Interviewer: The target is a sensory transduction regulator from Actinomycetes: MNASGEALEAARKALELFHDVSVDDDGALSFRHGDVPCAVQGMELAEGLTVLSLTVVVAWDLPGDVAVWVAERAGQGLFGTLGVIASERGTDVMLRYAFPADGLKPEPLSTLLMLVVSTASQVRGELLSRFS

The starting minibinder is: SKRLSKEAALALMIVRLEKAFVRLVRAGEGTEESIREAFREIADFFVEEAPDDREVLEKQAEAFLEFYLGLAEALAQ

Backbone model:
């Protein structure tokens, strides 16, 4: 198993303590944190630089003025960057965070993953309160 | 096969697009043609998993494509 596969397996073990985690054909992890779908993938950017990338679709089909709220808030986050996708059905909000995993022990890895998904839950609560 | 919600398909597609880009660039195969083809194949796969959401999946894949083609050009300099 290569370095990115090892990092993904460590992430899977950490996430399975609290979630039902699926592995897709490309090795990506998929799970829900509450109602929020999440995906994690590992990639090796260079020798000795393995990155885990987490994408969370926090809320969806919101009014278009959510984009202003996101833009005003995006610079304040420590555990992820907010973004939007506009479509005919409405505006979706995602949270994305990528980090180097080399030398990251299981407990710090688990803590970081849970901080990101907890941030996503907090943002979802605010978005649904203001825009649903 | 398992049906995906739009939201799950978006999350998985995005991380798969990122990995495909990195893999191509690292292999010395990060040309515009190869990146476009890989992104189209990935988007088509997720459209099959969530066919009612073609518009949003294709729009997001195209936005990522535009960004990563720019990044590939910058990295080549």

Designer: Every structure and outcome here is computed, and none is measured.

Interviewer: The first trial makes Glu7→Lys and Lys19→Arg in the binder. What happens?

Designer: Predicted binding is far weaker, and the variant has no reliable placement. Originally, Glu7 rests against target Pro37, Val57 and Trp60, while Lys19 forms a salt bridge with target Asp26. Either substitution could be responsible. The starting design remains the incumbent, the best so far.

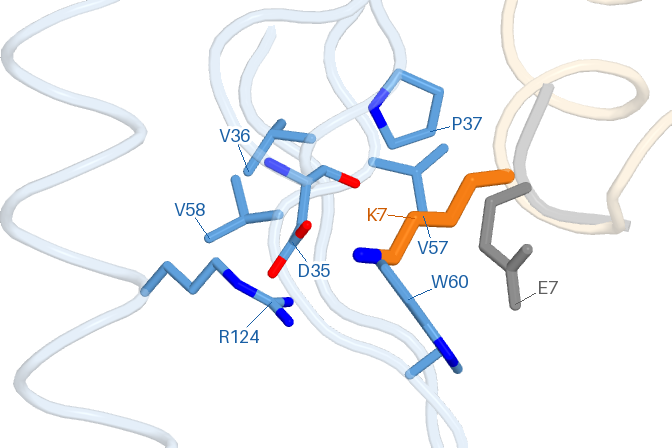
Glu7→Lys overlaid on the earlier pose near target Pro37, Val57 and Trp60, with the old side chain gray, the new orange and target residues blue. Throughout, dashed lines are the polar contacts of just the one model drawn; only those that persist from model to model count as bonds in the text.

Interviewer: What about Lys6→Glu?

Designer: It scores below the incumbent. Lys6 pairs with target Asp61 and Asp92, whereas glutamate pairs with target Arg89. That new salt bridge apparently cannot make up for putting a negative charge near the aspartates.

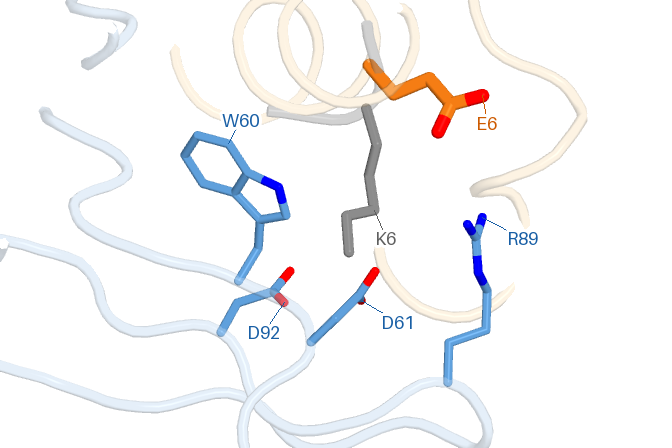
Lys6→Glu beside target Asp61, Arg89 and Asp92.

Interviewer: And Arg26→Leu, farther along helix 1?

Designer: That is predicted to weaken binding. Arginine engages both the charge and the backbone of target Glu44. Leucine keeps only a contact with target Leu45, so the missing polar interactions are the likely cost.

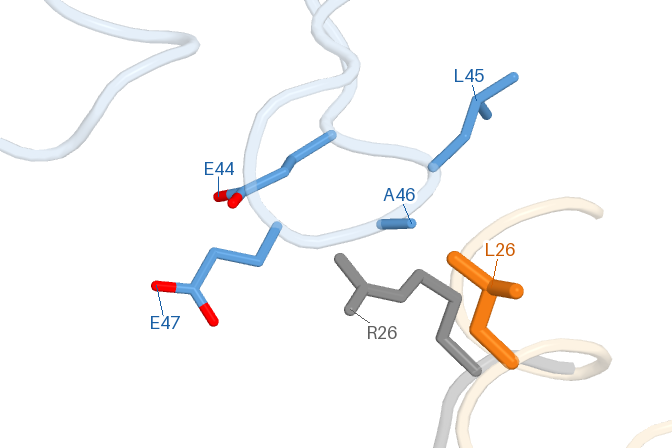
Arg26→Leu beside target Glu44, Leu45 and Ala46.

Interviewer: How do Arg16→Lys and Glu18→Trp fare together?

Designer: They score far below the incumbent, with no dependable bound structure. Arg16 normally pairs with target Asp24, and Glu18 with target Arg96 while hydrogen-bonding to target Ser53. Bulky tryptophan may not suit that polar site, though this trial cannot separate the substitutions.

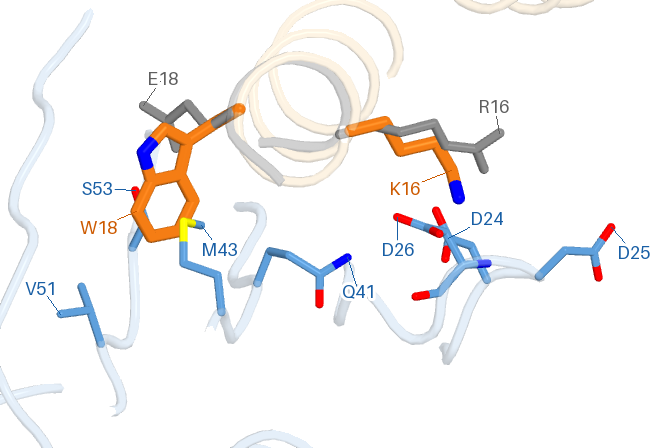
Arg16→Lys and Glu18→Trp overlaid on the earlier pose near target Asp24, Met43 and Ser53.

Interviewer: What of Ala11→Gln with Val56→Leu?

Designer: Predicted binding is much weaker, and the docking is uncertain. Ala11 sits close over the target strands at Ala39 and Thr55, where glutamine may lack room. But Val56, in helix 3, touches target Ser87, and enlarging it could also matter.

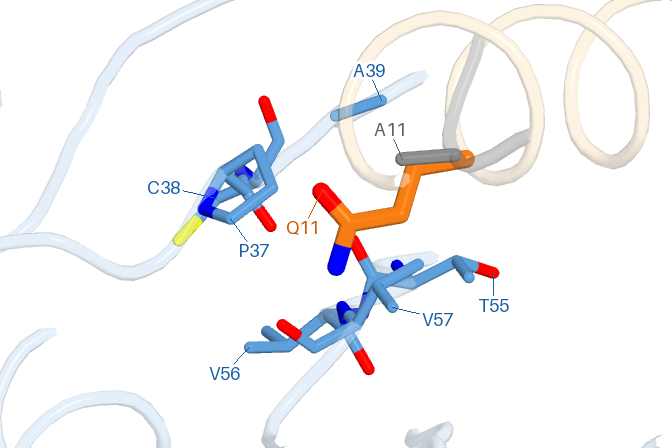
Ala11→Gln overlaid on the earlier pose near target Pro37, Ala39 and Thr55.

Interviewer: What does Ala8→Glu do?

Designer: It is predicted to strengthen binding, and the variant becomes the incumbent. Alanine only grazes target Pro37. The longer, negative glutamate reaches target Arg32 for a salt bridge, which plausibly outweighs the hydrogen bond that binder Ser5 loses to that arginine.

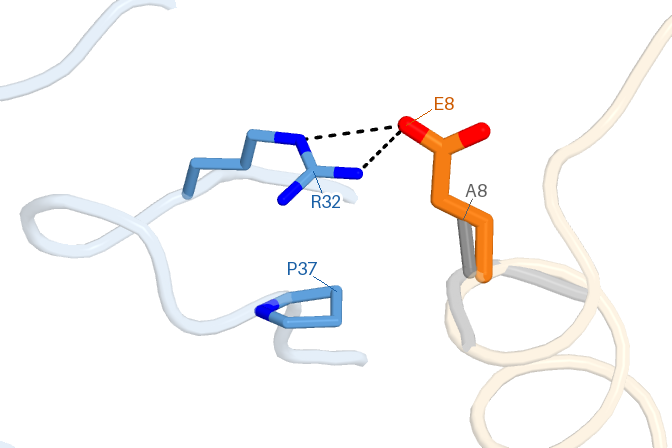
Ala8→Glu beside target Arg32 and Pro37.

Interviewer: And Phe45→Tyr with Phe64→Glu?

Designer: The pair scores above the incumbent and is carried forward. In helix 3, Phe64 leans on target Arg96, and glutamate turns that contact into a salt bridge. In helix 2, Tyr45 brushes target Asp25, where phenylalanine has no lasting contact. Charge pairing is an attractive explanation, but neither substitution is tested alone.

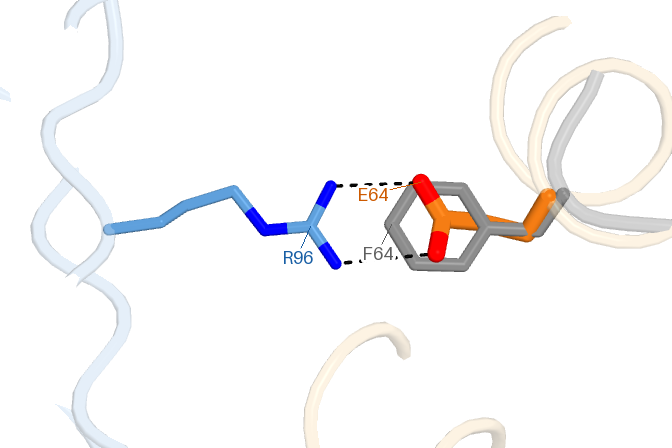
Phe64→Glu beside target Arg96.

Interviewer: How about Leu12→Arg and Asp53→Asn?

Designer: Predicted binding is about the same, so the incumbent stays. Arg12 gives up leucine's contact with target Ala39 but bonds to target Asp24 and Ser30. At binder loop position 53, a salt bridge to target Arg89 becomes a hydrogen bond. Gains and losses may cancel.

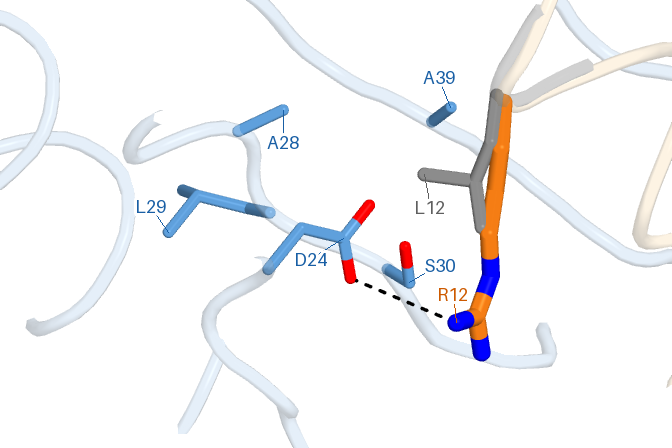
Leu12→Arg beside target Asp24, Ser30 and Ala39.

Interviewer: What comes of Glu49→Arg with Gln60→Leu?

Designer: Together they are predicted to improve binding, and both join the incumbent. Position 49, in helix 2, makes no persistent target contact either way. Gln60 lies against target Met94, while leucine just skims target Ile85. Elsewhere, binder Glu7 gains a salt bridge to target Arg32 and binder Ile14 meets target Arg96, but the substituted residues' own contacts don't explain the result.

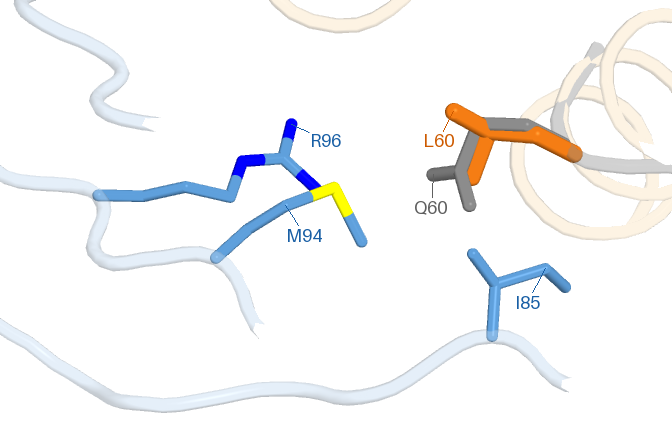
Gln60→Leu beside target Ile85, Met94 and Arg96.

Interviewer: And Ile14→Val with Arg26→Lys?

Designer: They score about level with the incumbent and aren't kept. The shorter valine holds on to target Thr55 and Arg96 but loses Met94. Lysine preserves the hydrogen bond to the backbone of target Glu44 and pairs with its side chain.

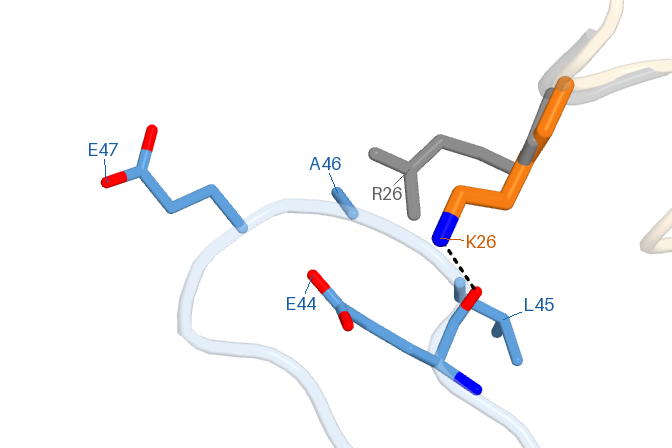
Arg26→Lys beside target Glu44, Leu45 and Ala46.

Interviewer: What does Ile14→Val do alone?

Designer: Predicted binding is essentially unchanged, and isoleucine stays. Valine again loses target Met94, but binder Leu60 picks up that contact, perhaps compensating.

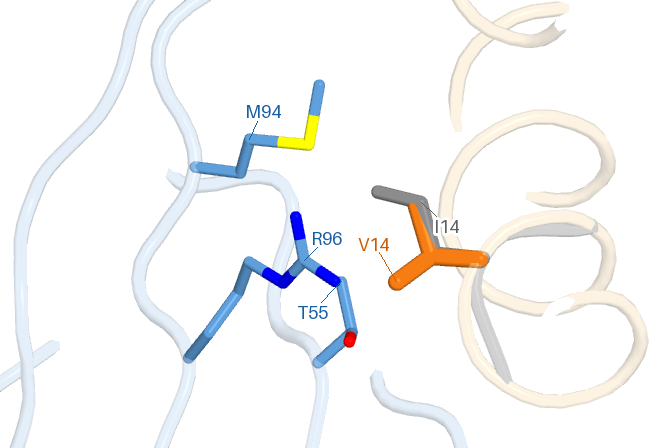
Ile14→Val beside target Thr55, Met94 and Arg96.

Interviewer: How does Glu18→Ile fare?

Designer: It is predicted to impair binding severely. Isoleucine still touches target Met43 but can make neither the hydrogen bond to target Ser53 nor the salt bridge to target Arg96. Binder Ile14 also loses contact with that arginine. As a lone substitution, this suggests that glutamate's carboxylate matters, and that hydrophobic contact cannot replace it.

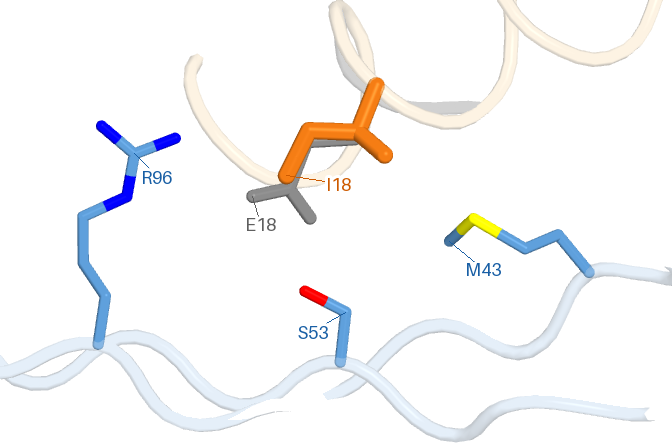
Glu18→Ile beside target Met43, Ser53 and Arg96.

Interviewer: What about Lys6→His with Glu7→Trp?

Designer: That variant scores far below the incumbent. Histidine, mostly neutral, trades the salt bridges to target Asp61 and Asp92 for a hydrogen bond to target Arg89. Tryptophan still lies against target Pro37, Val57 and Trp60, but target Arg32 loses its bonds to binder positions 5, 7 and 8. Disrupting either charged cluster could contribute.

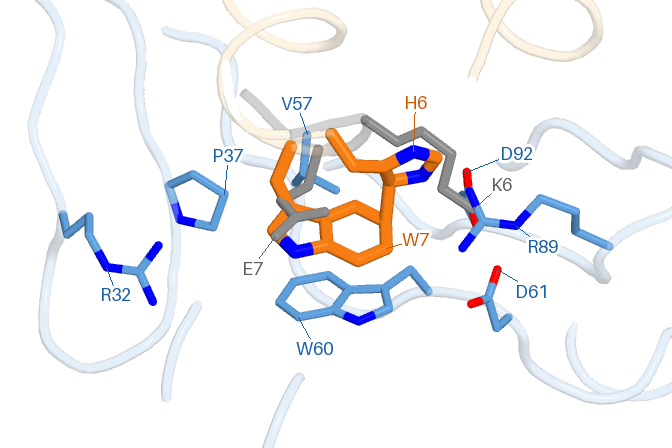
Lys6→His and Glu7→Trp beside target Arg32, Trp60, Asp61, Arg89 and Asp92.

Interviewer: And Glu55→Asp, in helix 3?

Designer: It makes little difference to predicted binding and isn't adopted. The shorter aspartate loses packing against target Ser87 and Glu88 but keeps the hydrogen bond to the latter's backbone, still near its negative charge. That packing seems dispensable.

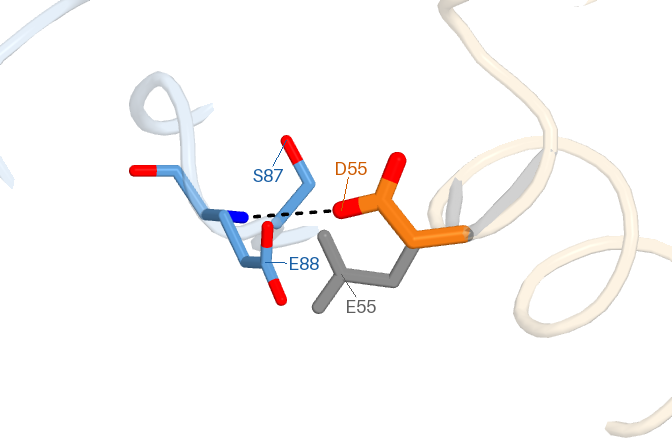
Glu55→Asp beside target Ser87 and Glu88.

Interviewer: What happens with Glu18→Ser and Lys19→Tyr?

Designer: Predicted binding is weaker. Serine scarcely reaches target Met43 and Ser53 and loses the bridge to target Arg96. Tyrosine stays against target Gln41 but lets go of target Asp26. Both losses may count, though the contacts don't explain why the drop is smaller than with Glu18→Ile alone.

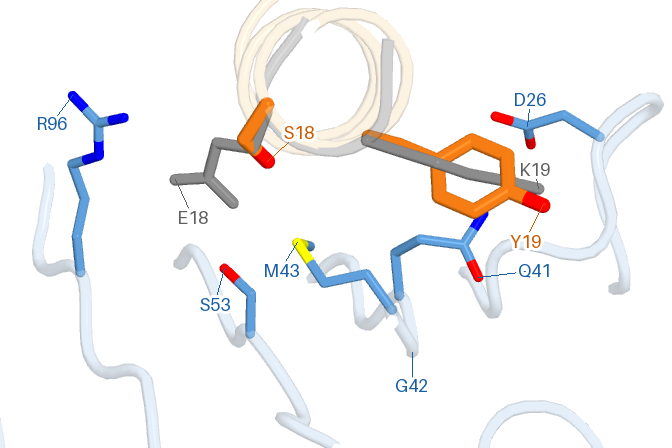
Glu18→Ser and Lys19→Tyr beside target Asp26, Gln41, Ser53 and Arg96.

Interviewer: How about Lys19→Glu with Lys59→Arg?

Designer: This is predicted to weaken binding. Glu19 touches target Gln41 and Met43 but no longer bonds to target Asp26, as expected of like charges. Arg59 retains the hydrogen bond to the backbone of target Ala86 and loses target Ile85. The charge reversal is a plausible cause, but it isn't isolated.

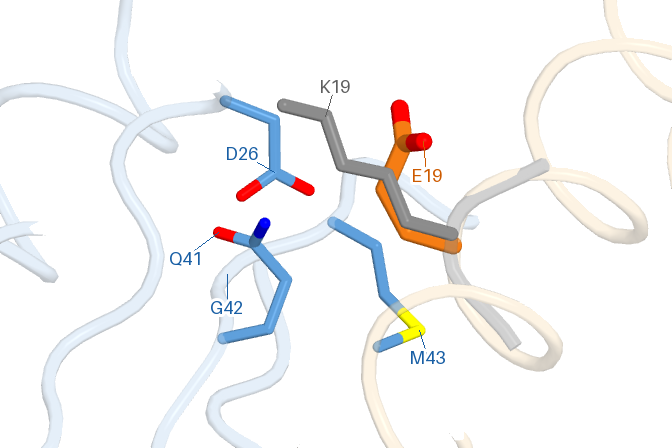
Lys19→Glu beside target Asp26, Gln41 and Met43.

Interviewer: And Arg26→Lys by itself?

Designer: It scores on a par with the incumbent, which stands. Lysine loses target Ala46 but engages both the backbone and the charge of target Glu44. Set against the leucine trial, this suggests that the position needs a positive hydrogen-bond donor, and that either basic residue serves.

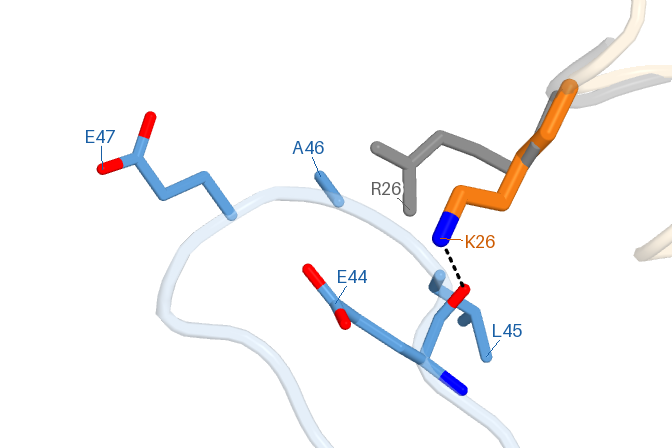
Arg26→Lys beside target Glu44, Leu45 and Ala46.

Interviewer: Which design is best overall?

Designer: The one carrying Ala8→Glu, Phe45→Tyr, Glu49→Arg, Gln60→Leu and Phe64→Glu. Its predicted binding is far stronger than the starting design's, and its interface is modelled with confidence: SKRLSKEEALALMIVRLEKAFVRLVRAGEGTEESIREAFREIADYFVERAPDDREVLEKLAEAELEFYLGLAEALAQ

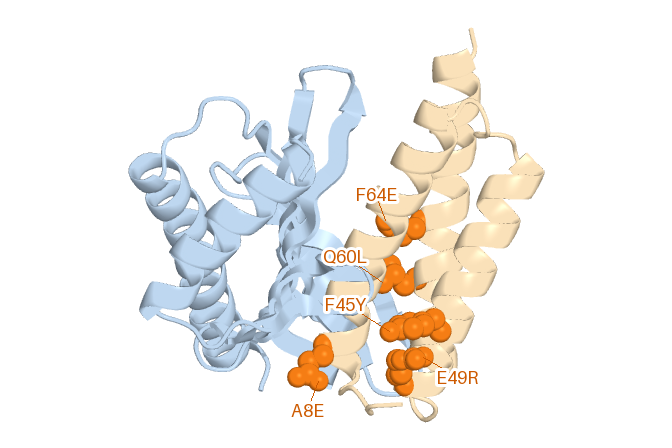
The whole final complex, with the target pale blue, the binder pale orange and side chains that differ from the start as orange spheres.

Interviewer: So what does this target want from a binder?

Designer: The predictions favor a helix lying across the target's strands, with charges matched along its length. That means lysine at binder position 6 for target Asp61 and Asp92, glutamates at 7 and 8 for target Arg32, glutamate at 18 for target Ser53 and Arg96, and arginine or lysine at 26 for target Glu44. Lysine at 19 for target Asp26 and glutamate at 64 for target Arg96 also look favorable, although they, like position 7, are tested only in paired substitutions.

Between the charges, binder Leu12, Ile14, Val15 and Val22 supply hydrophobic contact, and valine is tolerated at 14. The predictions argue against reversing the charge at 6 or putting a hydrophobic residue at 18 or 26, and, less certainly, against reversing the charge at 7 or 19 or enlarging binder Ala11.